# A minibinder against Limnohabitans calpastatin

Target, calpastatin from an unclassified Limnohabitans (possibly a single domain): MVRSEGTLDRFTEAQDLHWYQVVEELAAGHKQTHWMWFVFPQLRGLGSSRLAHYFGLADPKEAAEYWDNDLLGDRLRSCIEILLGLPKGTRPEKVLGKIDAMKLRSCMTIFANVSSEDERIVEVLARYFGSERCQLTLDIINNSPKARRMYISR

Starting binder, 94 residues: MDVVDRLIEIIEEIKEKIPDLRDVAEEAIEEARKLPEEAAEYAEEFLERFQKSFRKYLSDDEIIRETYALIIEDQLDDLIQAIRALEEERRRRR

Co-folded model of the target and the binder:
């Protein structure tokens, strides 16, 4: 595992090992290997595992830096385009499974926030999640004590 | 045996074989006992993930073993969070 905690390099290093597999599985509409936490990152505090902490975005500022990074931002946009290219009516749990679908929603929620409601992210949320956002992510963005106690205290 | 019992059984095996994960596995077992029958889809999805990951963990390759211990830790954490989120949603709807 990469020891680059606190830098965006942790994402590029993990993605570079797996990128063609990620694209192939997404385009096929069926995720089969373990890449969710470094391809669709979410805010830290939503998970308690060592991997969730390592790949967790430290705050909205890091999410904004990710979105604006030439490579990482372009890769995330490409994944969003692939999702939007799947047949209409595609269920997120069929593509990702129930648990990873919730991680996708959390990812789209933080990136909608830092991208000033990018049209394609909003479309993913609408098509895949009925425009429902991850409330825990919103609570973290808004600095809610309840959300922090629920996830940080592990 | 029902799917929740099978889920608990594989987590007990994970706890026995992977000492690093004892505490999180115990927490996952306690939460899994709270799963209602209508949450069987959650239990089946997790059972399949644990079965696949644990098979890989049991391989003779030490690097694969270490990688899958981290993956299993994440899956246990996911299970705990999924159950707590379900309980929170049910409370809000009452």
């Amino acid at each position: 595992m990469v020891r680059s905690e606190g830098t965006l390099d942790r994402f590029t290093e993990a993605q570079d090992l797996h990128w063609y597999q990620v694209v192939e599985e997404l385009a096929a509409g069926h995720k089969q290997t373990h890449w969710m936490w470094f391809v669709f990152p979410q805010l830290r505090g939503l998970g308690s595992s060592r991997l969730a902490h390592y790949f967790g975005l430290a705050d909205p500022k890091e999410a904004a830096e990710y979105w604006d990074n030439d490579l990482l931002g372009d890769r995330l946009r490409s994944c969003i385009e692939i999702l939007l290219g799947l047949p209409k009516g595609t269920r997120p749990e069929k593509v990702l499974g129930k648990i990873d679908a919730m991680k996708l929603r959390s990812c789209m929620t933080i990136f909608a926030n830092v991208s000033s409601e990018d049209e394609r992210i909003v479309e993913v949320l609408a098509r895949y999640f009925g425009s429902e956002r991850c409330q825990l992510t919103l609570d973290i963005i808004n600095n809610s004590p309840k959300a922090r106690r629920m996830y940080i205290s592990r | 045996m029902d799917v929740v019992d099978r889920l608990i059984e594989i987590i007990e095996e994970i706890k026995e074989k992977i000492p690093d994960l004892r505490d999180v596995a115990e927490e996952a077992i306690e939460e899994a006992r709270k799963l209602p029958e209508e949450a069987a889809e959650y239990a089946e999805e997790f059972l399949e993930r644990f079965q696949k990951s644990f098979r890989k963990y049991l391989s003779d390759d030490e690097i694969i073993r270490e990688t899958y211990a981290l993956i299993i830790e994440d899956q246990l954490d996911d299970l705990i969070q999924a159950i707590r989120a379900l309980e929170e949603e049910r409370r809000r709807r009452r």

The site on the target included the stretch from L46 to A52, the stretch from L96 to K103, and nearby Q32, H34 and W37. The binder's helix 3 lay mainly against target G97 to D100, while its helix 4 ran along target L46 to L51 and also reached H34, I99 and K103. All structures and outcomes here were computed, not measured. Each mutant was made from the best design so far and compared with it.

## Contacts around target R50 and K98

The E45->D, E73->N mutant was expected to bind far less avidly than the starting design. Binder E45 had hydrogen-bonded to the backbone of target K98 and I99. Binder E73 had lain against target S49 and R50, holding R50 by a salt bridge and a backbone hydrogen bond. Both replacements were shorter, and one removed a charge, but the complex could not be modelled reliably, and their effects could not be separated.

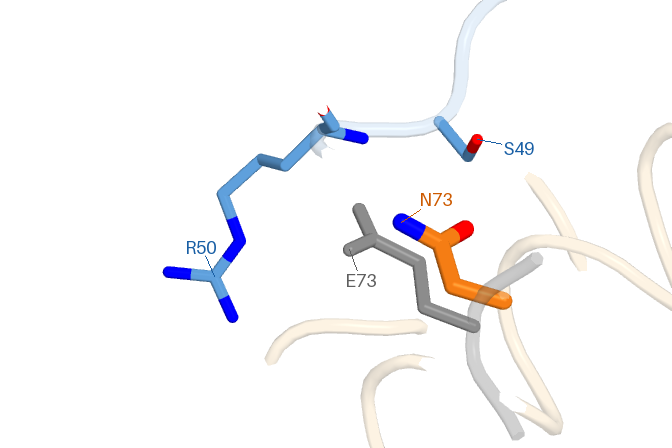
E73->N beside target S49 and R50, with the old side chain in gray, the new one in orange and target residues in blue. Only one of the repeated predictions is pictured each time, with dashes for its possible hydrogen bonds; the text follows the consensus of the predictions, so the two can differ.

The L70->D variant was predicted to bind worse. The leucine had rested on target R50 and L51. The aspartate kept the L51 contact and formed a salt bridge with R50, but binder E73 lost its own bridge to that arginine. The change seemed to trade one ion pair for another while giving up hydrophobic surface.

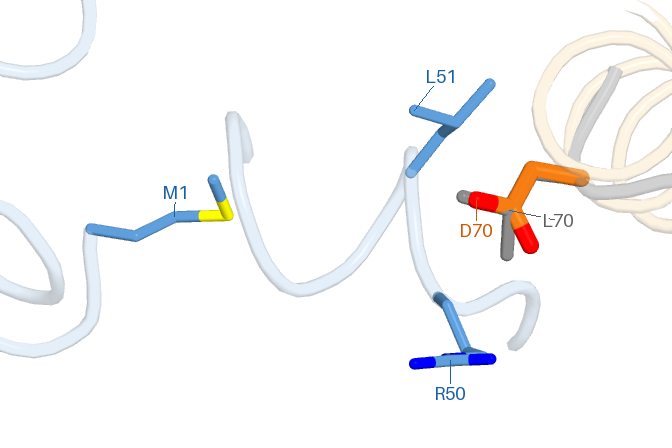
L70->D with target M1, R50 and L51.

The predicted interface for E73->D was poorer than that of the best design so far. The aspartate still touched target S49 and hydrogen-bonded to the R50 backbone, but lost the packing and salt bridge with R50. Being one carbon shorter, it plausibly fitted less well along the arginine.

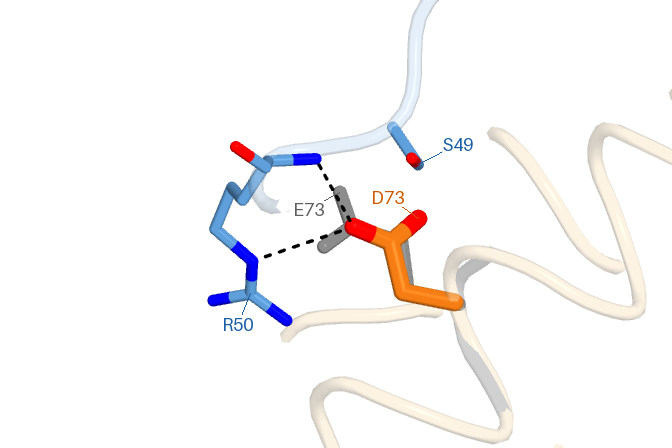
E73->D with target S49 and R50.

With D20->K and E45->G, computed binding deteriorated sharply. Binder position 20 had only grazed target R50, and the lysine now put a like charge near it. Glycine gave up all of E45's contacts with target G97, K98 and I99, and could also have loosened helix 3. Binder E73 and Q81 lost their hydrogen bonds to the target backbone too. Either change could have been responsible.

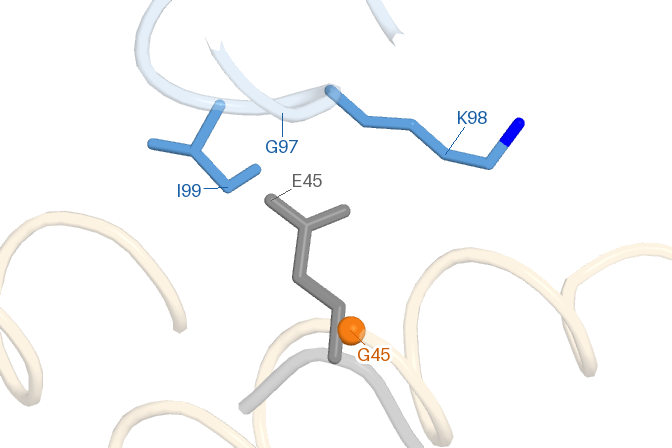
E45->G with target G97, K98 and I99.

Carrying L70->F and E73->D, the binder was predicted to form a much weaker interaction. No trustworthy arrangement emerged from which to read contacts. The drop exceeded that for E73->D alone, suggesting that a bulky ring suited the spot beside target R50 and L51 poorly, at least in this pairing.

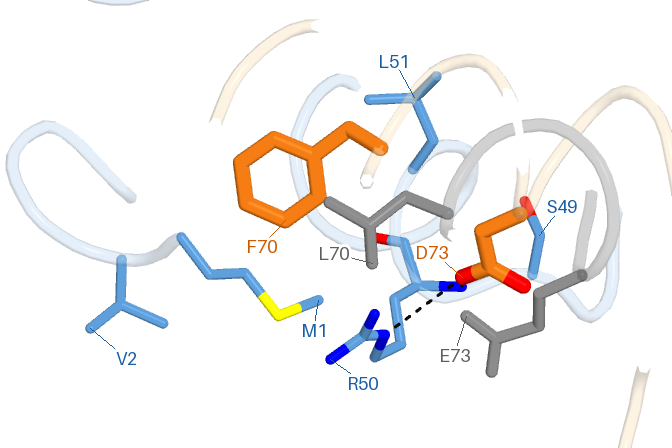
L70->F and E73->D with target M1, V2, S49, R50 and L51.

In the model, E41->D with E73->D appeared to impair binding. Binder D41 still touched target K98 but lacked the glutamate's salt bridge. D73 kept its bridge to target R50 this time, though not the packing against it, so a charge pair alone was apparently no substitute for E73's fit.

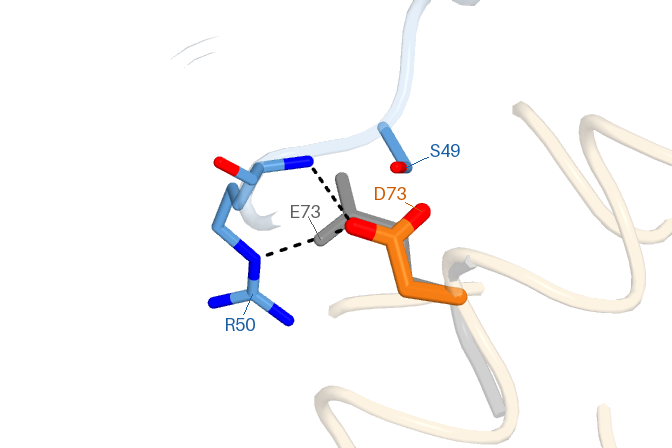
E73->D with target S49 and R50.

The E73->D, Q81->A mutant was expected to bind much less avidly than the best design so far. Binder D73 again bridged to target R50 without lying against it. Alanine could not replace Q81's hydrogen bond to the backbone of target L46, which may explain why the pair fared worse than E73->D alone.

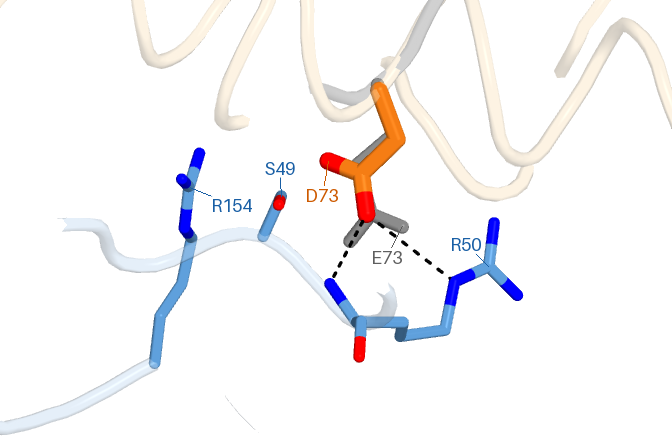
E73->D with target S49, R50 and R154.

## Target I99 and the L46 to S49 loop

The F46->L variant was predicted to bind about equally well and was not kept. Leucine rested on target I99 as the phenylalanine had, although binder E41 lost its salt bridge to target K98. This hydrophobic contact did not seem to need an aromatic ring.

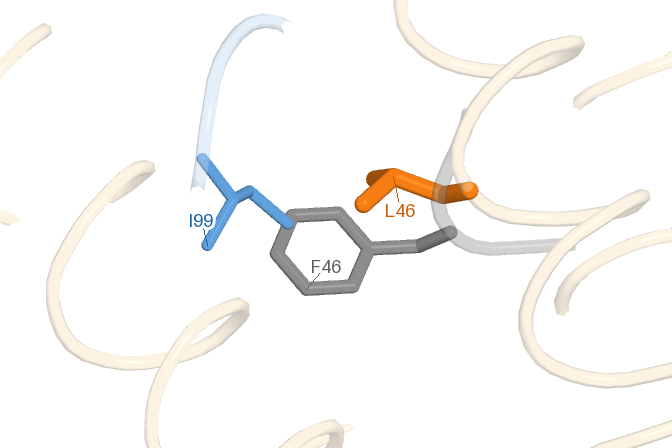
F46->L with target I99.

For D77->L, the computed interface was worse. The aspartate had sat against target G47 and S48 and hydrogen-bonded to the S48 backbone, whereas leucine touched only S49. The loop's exposed backbone presumably favored a polar partner.

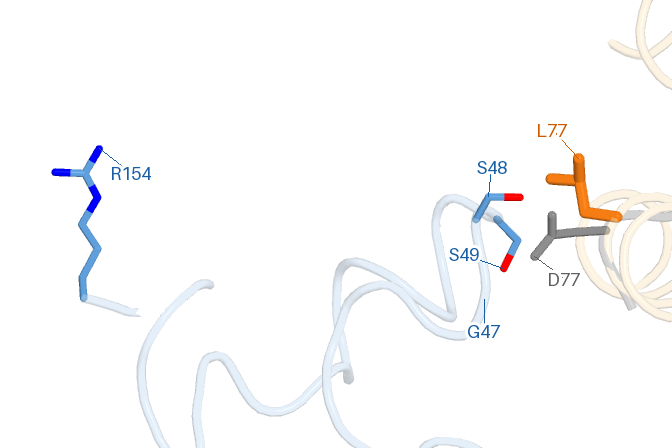
D77->L with target G47, S48, S49 and R154.

With Q81->N and A85->G, predicted binding improved, and this became the best design so far. The shorter asparagine only brushed target L46 and G47, where glutamine had made a backbone hydrogen bond. Binder position 85 had no consistent target contact before or after. The contacts did not explain the gain, and neither change could be credited alone.

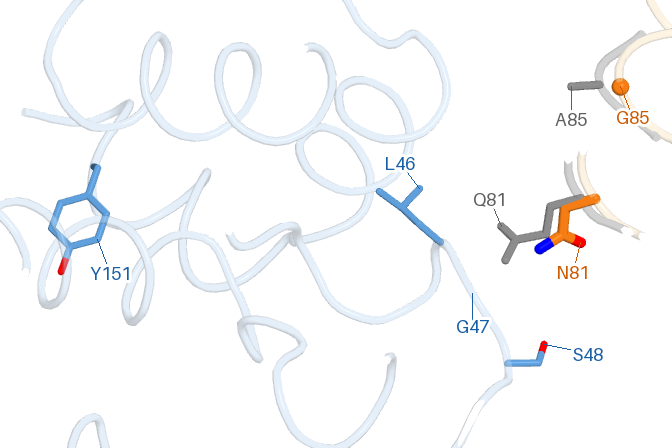
Q81->N and A85->G with target L46, G47, S48 and Y151.

Carrying A82->I as well, the binder was modelled to interact more strongly, and this change was also kept. Alanine had made no lasting contact, but isoleucine reached target I99 and M102. The larger side chain likely buried more of this hydrophobic patch. Later mutants were built on this design.

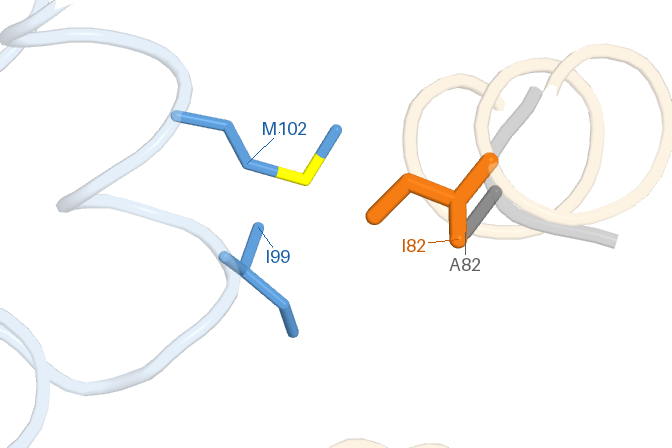
A82->I with target I99 and M102.

The neighboring I83->V change appeared to leave modelled binding unaffected and was not adopted. Neither residue made regular contact with the target, so removing a methyl group probably mattered little to the interface.

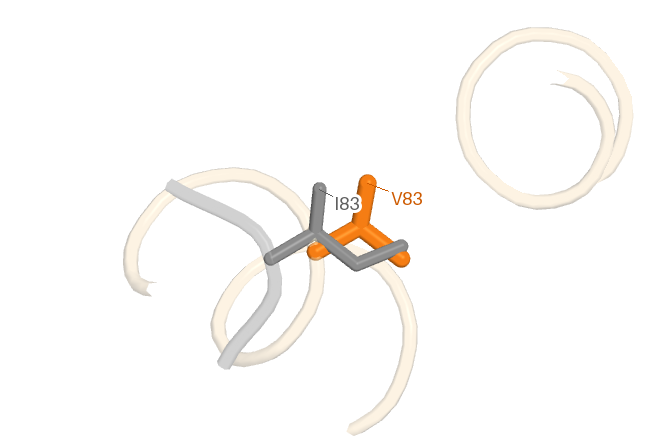
I83->V, with no target residue near enough to be drawn.

## Target K98, Q32 and the R50 region

The L35->V, E73->D mutant was expected to bind less avidly than the best design so far. Binder position 35, in a loop, stayed off the target, while D73 lost the packing and salt bridge with target R50. Binder E41 also exchanged its packing and bridge with target K98 for a backbone hydrogen bond, and binder I71 lost a contact it had by then made with target W37. E73->D could have accounted for the decline.

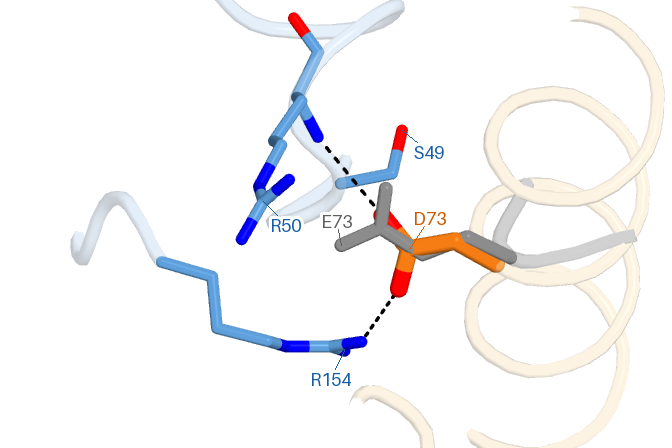
E73->D with target S49, R50 and R154.

The E41->D variant was predicted to bind about as well and was not carried forward. Here the aspartate kept both the packing and the salt bridge with target K98, although binder I71 again left target W37. This tolerance pointed to E73->D as the likelier cause when the two were paired earlier.

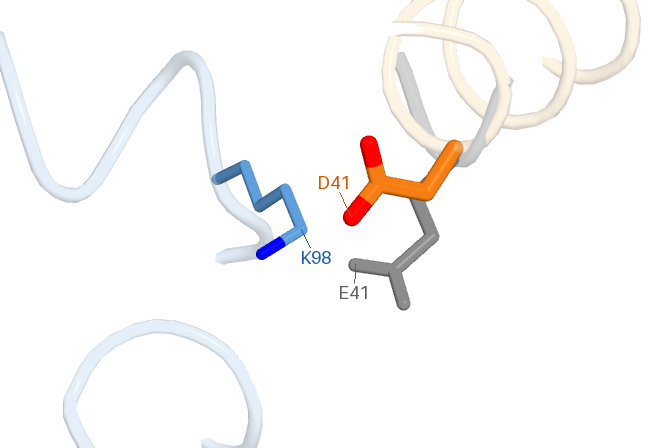
E41->D with target K98.

The predicted interface for Y42->F with E73->D was poorer. Phenylalanine kept the tyrosine's contact with target K98 and added one with M102. Binder D73, however, lacked the packing and bridge with target R50, and I71 lost target W37. Any benefit from Y42->F was not enough to offset the rest.

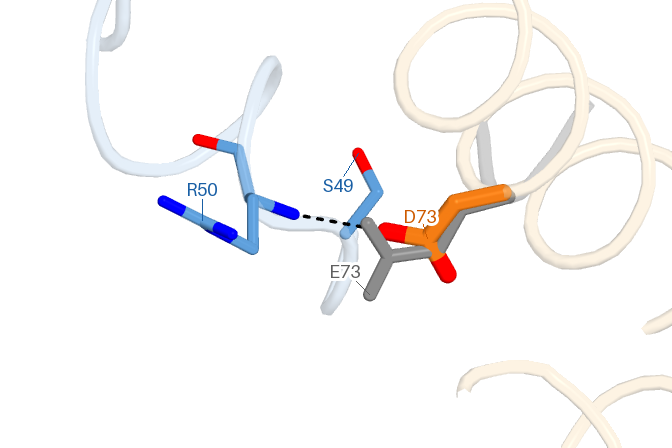
E73->D with target S49 and R50.

With K52->E, computed binding held steady, and the change was not kept. The lysine had hydrogen-bonded to the backbone of target Q32 in the starting design but by now scarcely reached it. Glutamate made no consistent contact, so the charge reversal probably had little to disturb.

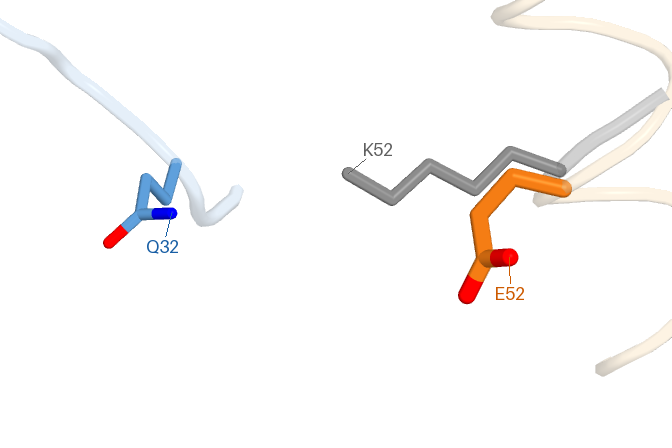
K52->E with target Q32.

Carrying L21->F and E73->M, the binder was predicted to interact far more weakly, with no dependable placement on the target. Binder L21 had only skimmed target R50. Methionine offered length but no carboxylate to match E73's polar contacts with that arginine, although the added bulk at 21 could also have contributed.

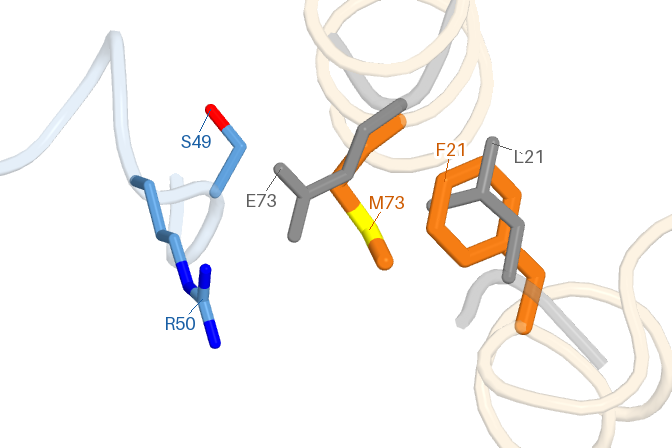
L21->F and E73->M with target S49 and R50.

## What the target favored

The best design overall carried Q81->N, A82->I and A85->G, and was predicted to bind better than the start, with a confidently modelled interface: MDVVDRLIEIIEEIKEKIPDLRDVAEEAIEEARKLPEEAAEYAEEFLERFQKSFRKYLSDDEIIRETYALIIEDQLDDLINIIRGLEEERRRRR

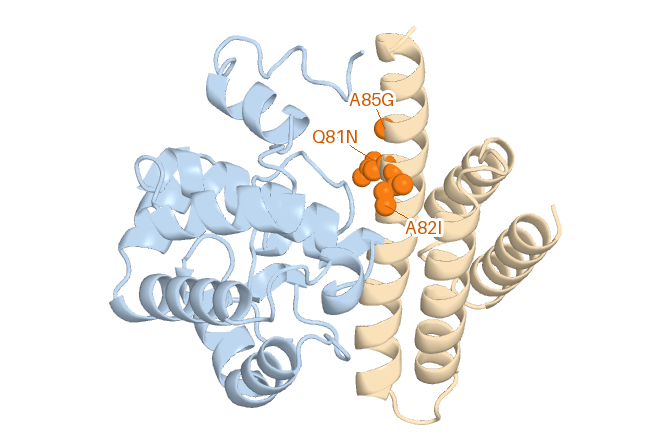
The whole final complex, with the target in pale blue, the binder in pale orange and side chains that differ from the start as orange spheres.

The predictions favored a glutamate at binder position 73, with the length and charge to lie along target R50 and pair with it. Every mutant that replaced it fared worse. Leucine at 70 and aspartate at 77 were preferred on either side. At 81, asparagine hydrogen-bonded to the target L46 backbone in the final model, while alanine did poorly alongside E73->D.

On the other half of the site, the models favored hydrophobic cover for target I99 and M102, with isoleucine at binder 82 and phenylalanine or leucine at 46. Binder E45 held the backbone of target K98 and I99, though it was never changed alone. Binder R49 paired with target D100, and binder D74 and D78 with target K103, but none of these was varied. Either acid served at 41, and 52 and 83 tolerated the changes tried.

The predictions argued against shortening or neutralizing E73, putting an acid at 70 or a leucine at 77, and, less certainly, trimming E45 or placing extra bulk or positive charge near target R50.